A nanobody against an antibiotic biosynthesis monooxygenase

The starting design is a nanobody that lays its CDR3 along a strand of its target, an antibiotic biosynthesis monooxygenase from Pseudomonadota, and rests its framework on a helix. All structures and outcomes here are computed, with no experiment behind them.

Target sequence: MAAGVILEVKAKPGTGDELVAFFRSILPETRAHDGCTSVETLRNSDDPDLVVVVEVWESREQYEKYLAWQRDRGTSARLIGRLAESPSIRHFELTDA

Starting nanobody: EVQLVESGGGVVQPGGSLRLSCAASGFTSIINIMYWYRQAAGIERELIASIDIDGSTKYVDSVKGRFTISRDNSENTMYLQMNSLRAEDTGLYYCAAEEKNDYETREYWGQGTLVTVSS

A model of the two together, with the target as the first chain:
């Protein structure tokens, strides 16, 4: 039932700091969203422009409603405009390991 | 692999019209939603219109009544009819699509087509 989400994004060259700052500005609202359990932002140690956001949600359905909401209000477009490559969202179920 | 190719951009006078096209190919899963972004110099990329697989559309306020998005699923093509163009509509227009399956959501975008509105 609990859902994991991995969002992988690559900032335009040399703009990883700005991408992290963008996430810092929007993720407090994400953490307060119905069904969001946790959000951690990671930056690749060898590539400062590669950022991964690891999320846990009570359900995939709640995450998908949140994603649609971010798309409708224009936040997703602002994120995409900062990227060099297509973003990747991968969907997981949590395990007891 | 999904490819999105925009066309139809150009130079037009204020009050004029343009029709943009976006040809999509190479997808292996459902293209859930297609949409147009635009980006003017020095401004963040903005979503201007979207259309989902069932034909439902959404628009930002600045283009409502002037732009019409449509989708031809048999040709895998999306269109943006732009009427009553204004100088502030100038920018690079990107086609975008969300491909979705049970395990992954991917967004693709094209190279963009330039629209210049000037007298």

Numbering is sequential along each chain, following no antibody scheme, and residues are the nanobody's unless marked as the target's. Y103 and T105 pair backbone to backbone with target H91 and I89, while Y37, E107 and W109 gather around target I80. Salt bridges join E44 to target R78 and R82, K58 to target D72, E98 to target R71, and K100 to target E64. Each round mutates the running best, initially this design.

If the nanobody undergoes K100Y/E104S/E107V, its complex is predicted to form less readily. The salt bridge to target E64 is no longer possible, and serine may be too short to reach target S88 as E104 does. The variant cannot be placed reliably, so these explanations are inferences.

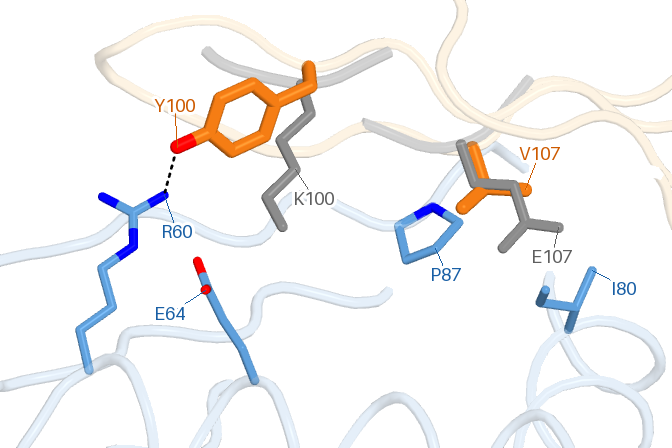
K100Y and E107V near target R60, E64, I80 and P87, with old side chains gray, new ones orange and target residues blue. In every panel, a dashed line is a polar contact in that particular model; the text counts only contacts that most of the models share.

Next comes I53D/Y108E, and the predicted call is about the same binding. Neither residue at 53 holds a steady contact, and either one at 108 only grazes target S86, which may explain the indifference. The starting design stays.

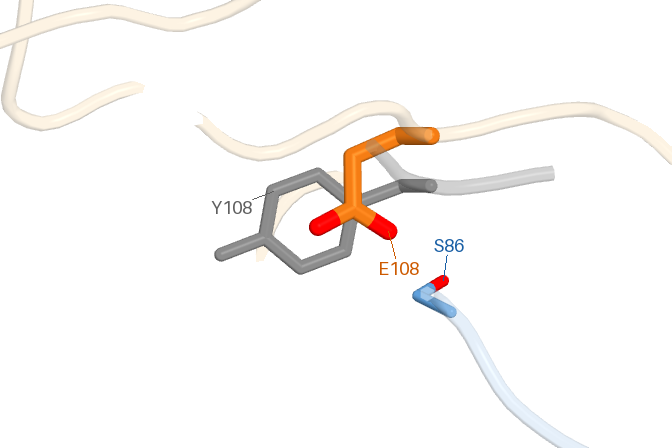
Y108E beside target S86.

The short version for K58Y/E107Y: binding is expected to be worse. Tyrosine cannot replace lysine's charge opposite target D72, and a ring at 107 may fit poorly against target I80 and P87. The new contacts are uncertain.

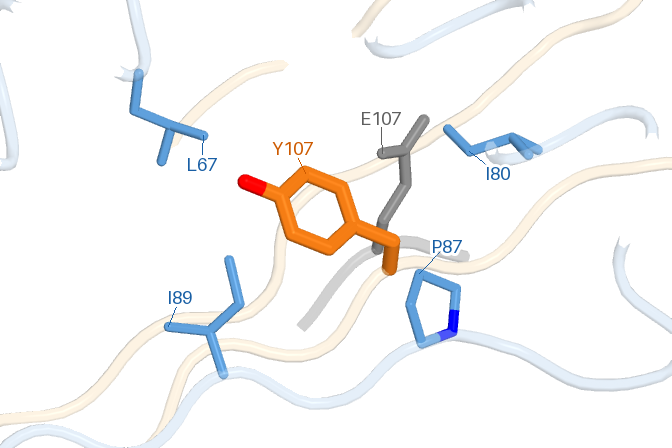
E107Y among target L67, I80, P87 and I89.

The predicted effect of E98N/D102Y/R106M, judged against the running best, is a large reduction in binding. No dependable arrangement emerges. Losing the salt bridge to target R71 is a plausible cause, since D102 bonds to target R60 through its backbone and R106 only skims the surface.

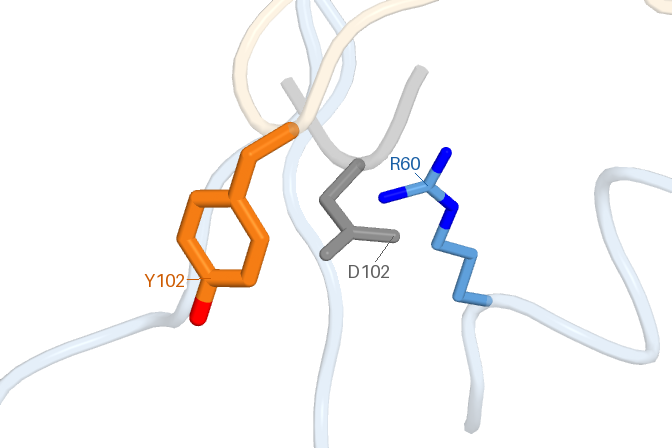
D102Y beside target R60.

With E98K/Y103N/E104D, the complex is expected to form far less readily. Lysine would put a positive charge opposite target R71, and aspartate shortens the side chain reaching target S88 and R90. Either could hurt, though the geometry is unresolved.

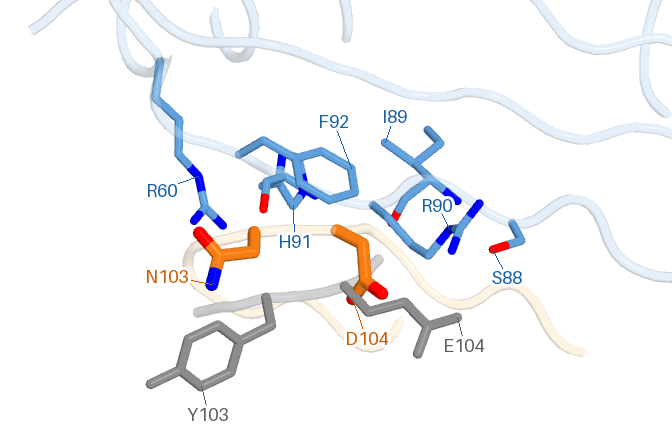
Y103N and E104D, overlaid on the earlier pose, near target S88, R90 and H91.

For E98S/D102Y/E107W, the predicted call is much weaker binding. Target R71 again loses its acidic partner, and tryptophan may crowd target I80 and P87. With no trustworthy placement, the shared loss of E98 in these rounds is only suggestive.

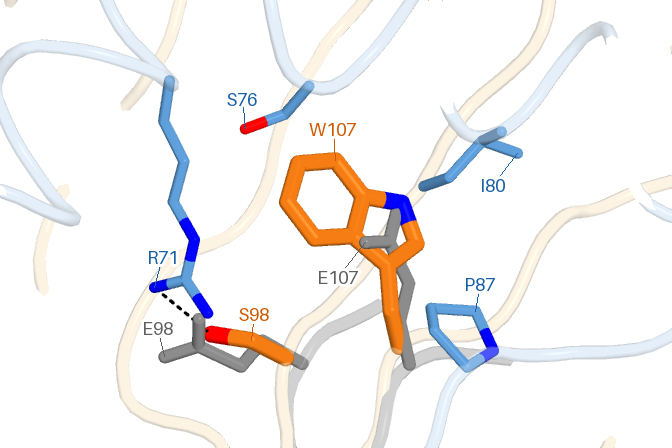
E98S and E107W near target R71, I80 and P87.

In short, D102R/Y103R/E107I gives better predicted binding and becomes the running best. I107 keeps the backbone hydrogen bond to target S86 and the packing against target I80 and P87, nonpolar residues that probably suit it better than glutamate. R103 preserves the backbone pairing with target H91, while R102 merely brushes target R60. Elsewhere, L47 meets target D72, W109 meets target L83, and T105 loses its hydrogen bond to target H91. No mutation can take sole credit.

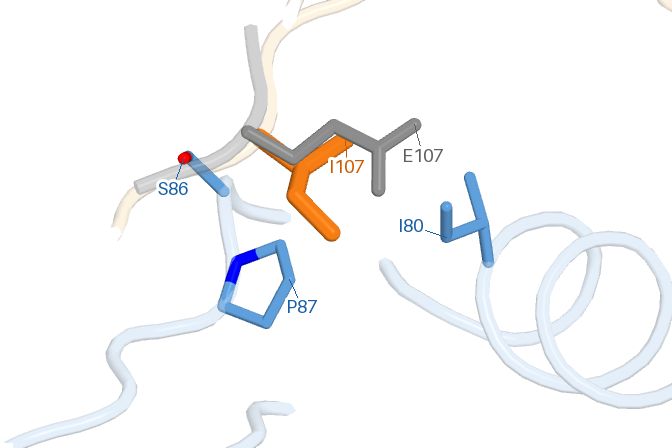
E107I with target I80, S86 and P87.

Against this new running best, the computed effect of Y35Q/K58T/R106M is a large reduction in binding. The mutations remove a ring lying against target R71, the charge paired with target D72, and a hydrogen-bond donor to the backbone of target S86. Where the variant sits is unclear.

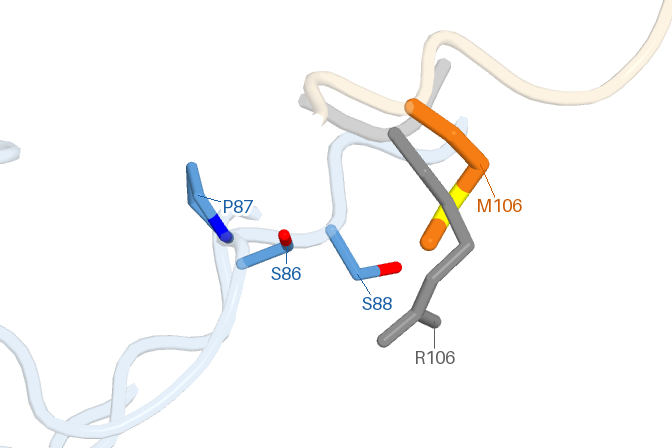
R106M near target S86, P87 and S88.

If the nanobody takes R106Y/I107L, its complex is predicted to form far less readily. The arginine that bonds to target S86 is gone, and leucine branches differently against target I80 and P87. Both may unsettle this stretch, but no reliable structure shows how.

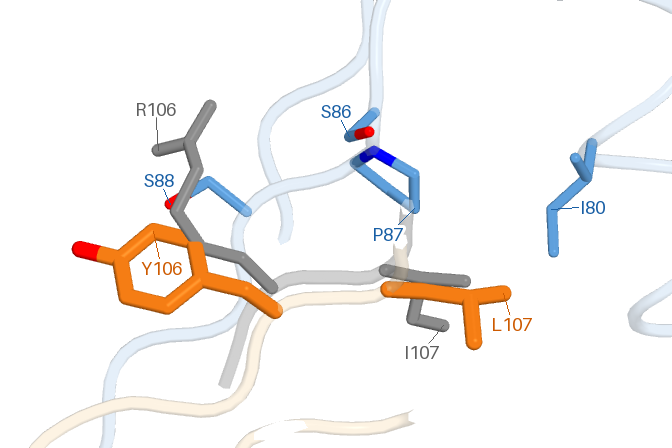
R106Y and I107L near target I80, S86 and P87.

The next round tries I53D/K100S/N101G, and the prediction is much weaker binding. Position 53 still has no lasting contact, S100 drops the salt bridge to target E64, and G101 grazes target R60 and H91. T105 regains its hydrogen bond to target H91. These contacts hardly explain so large a fall; glycine may make the loop too flexible.

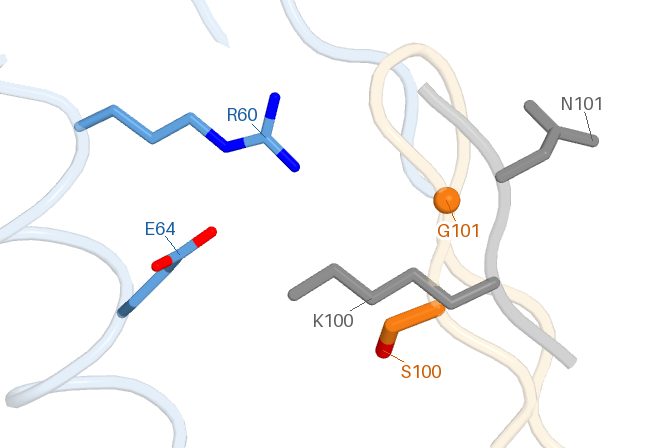
K100S and N101G near target R60 and E64.

The short version for R102D/R103Y/Y108H: far worse predicted binding. Positions 102 and 103 revert, histidine replaces a tyrosine now resting on target S86, and the placement becomes uncertain. I107 is still present, so it does not guarantee the earlier gain.

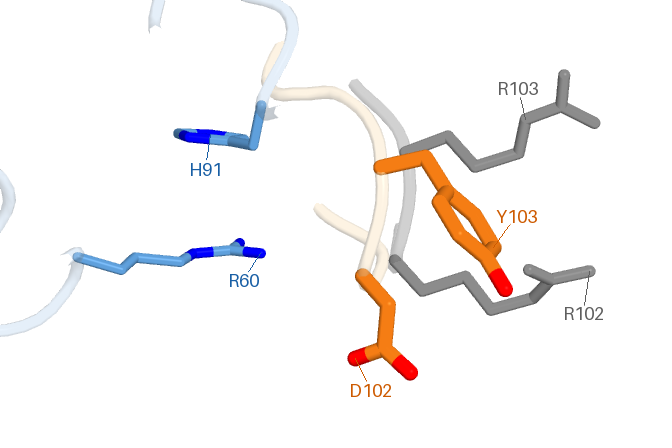
R102D and R103Y near target R60 and H91.

The modelled effect of E104N/T105W/R106T is a large loss of binding. The original residues follow target S86 through R90, with T105 paired to target I89. Tryptophan's bulk could disrupt that pairing, although the variant's own contacts cannot be trusted.

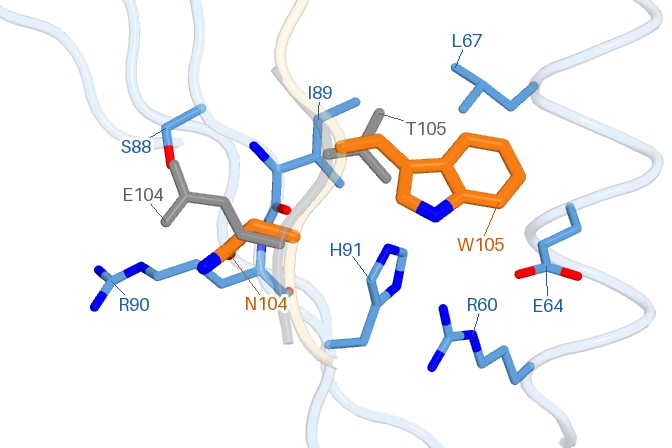
E104N and T105W, overlaid on the earlier pose, near target S88, I89, R90 and H91.

Given I33R/E104L/R106Y, the complex is expected to form much less readily. I33 lies against target R71, where arginine could be repelled, and the side chains bonding to target S88 and S86 are both replaced. No convincing fit emerges.

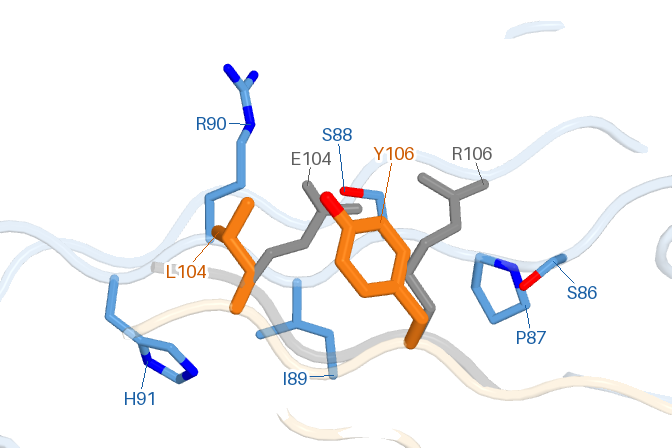
E104L and R106Y, overlaid on the earlier pose, along target S86 through H91.

For I33Q/S50Q/I107L, the predicted call is reduced binding. Q33 lets go of target R71, which Q50 scarcely reaches. L107 still covers target I80 and P87 but loses the backbone bond to target S86. L47 shifts from target D72 to target R71, and K100 loses its salt bridge, suggesting a wider rearrangement.

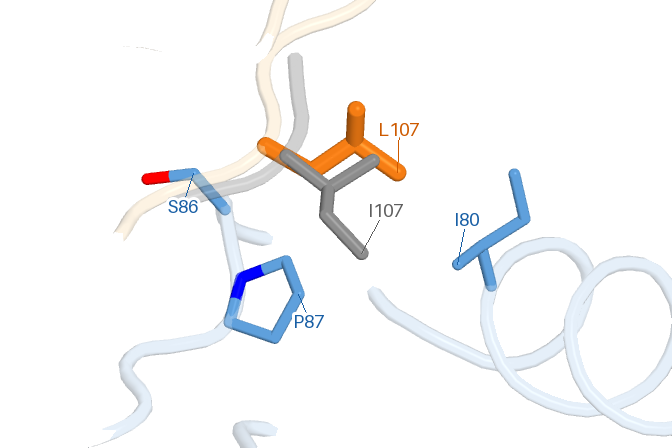
I107L with target I80, S86 and P87.

In brief, K100S/Y108E is expected to bind better, and both mutations are carried forward. K100 pairs with target E64 but also sits near the positive target R60; serine gives up the bridge, removes that likely repulsion and hydrogen-bonds to the arginine. E108 hydrogen-bonds to target S86, N101 to target R60 and T105 to target H91, although I107 loses its packing and E104 its bond to target S88. K100S fares poorly alongside I53D/N101G, so its companions evidently matter.

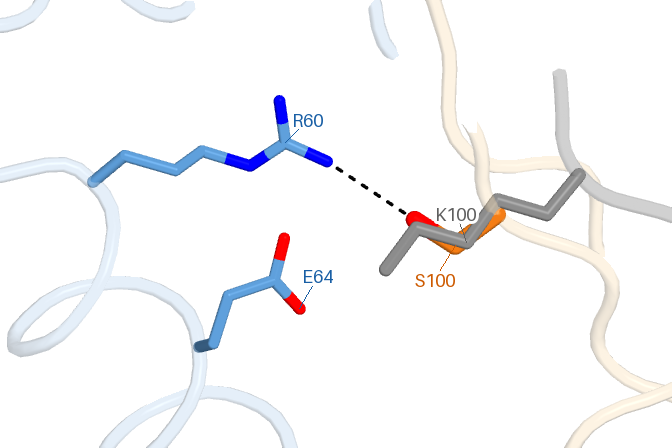
K100S near target R60 and E64.

Judged against that running best, the predicted effect of Y35I/S100H/E104A is an improvement, and these mutations are kept too. I35 maintains the packing against target R71, H100 hydrogen-bonds to target E64, and A104 touches the strand as lightly as its predecessor. E98 now lies against target R71 and no longer sits close to the like-charged target E64, while R45 reaches target I80. Better charge placement may contribute.

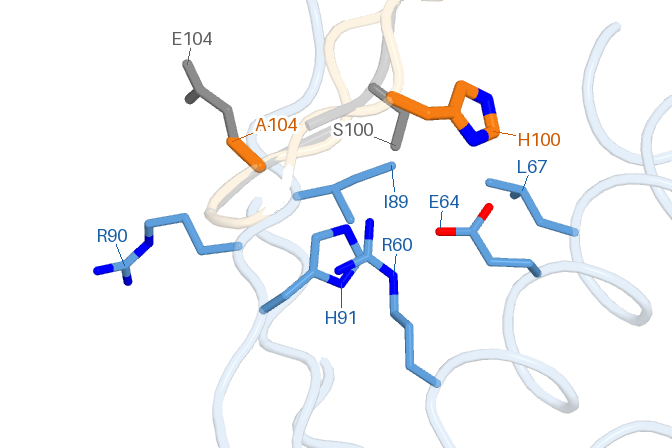
S100H and E104A near target R60, E64, I89, R90 and H91.

If the nanobody undergoes E98Y/R102N/T105F, its complex is predicted to form far less readily, so the running best stands. Tyrosine cannot form the salt bridge to target R71, and phenylalanine has no hydroxyl for target H91. Both are plausible causes, though the binding arrangement is undetermined.

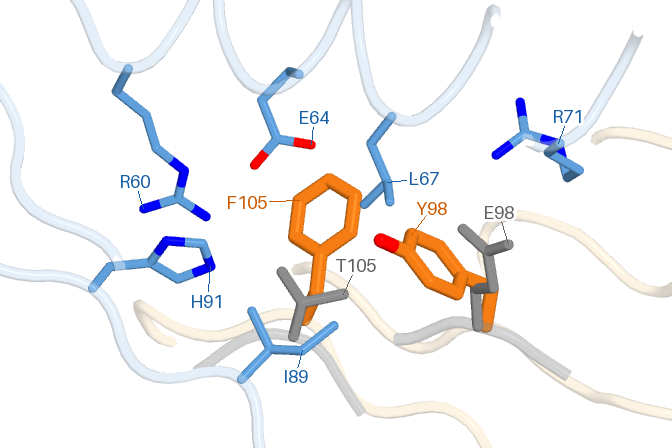
E98Y and T105F, overlaid on the earlier pose, near target R71, I89 and H91.

The overall best carries Y35I/K100H/D102R/Y103R/E104A/E107I/Y108E. It is predicted to bind far better than the start, with a confidently modelled interface.

Final nanobody: EVQLVESGGGVVQPGGSLRLSCAASGFTSIINIMIWYRQAAGIERELIASIDIDGSTKYVDSVKGRFTISRDNSENTMYLQMNSLRAEDTGLYYCAAEEHNRRATRIEWGQGTLVTVSS

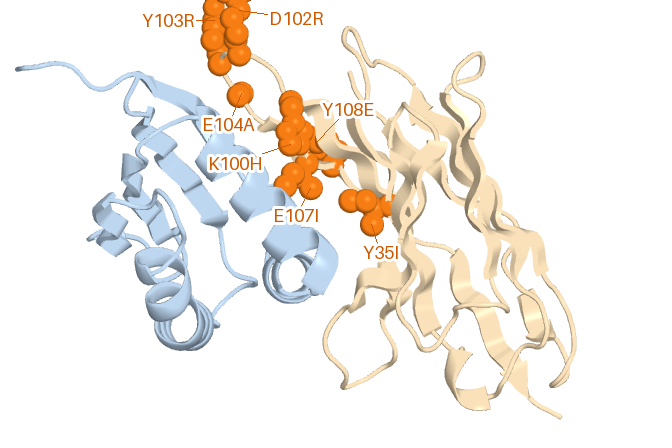
The whole final complex, with the target pale blue, the nanobody pale orange and side chains that differ from the start as orange spheres.

For this target, the predictions favor a CDR3 whose backbone pairs with target I89 and H91, with a small hydroxyl-bearing residue at 105. They favor complementary charges, E98 for target R71 and K58 for target D72, with nonpolar side chains at 33 and 35 against the arginine. Between target R60 and E64, position 100 seems best served by a hydrogen-bonding side chain without a fixed charge. The favored loop also has arginines at 102, 103 and 106, isoleucine at 107 and glutamate at 108 for target S86, while alanine suffices at 104. Framework Y37, E44, R45 and W109 cover the region around target I80, although no round tests them.

The predictions disfavor replacing E98, K58 or R106, putting aromatic rings at 105 or 107, and using leucine at 107 or glycine at 101. Because every round combines mutations, each preference remains an inference.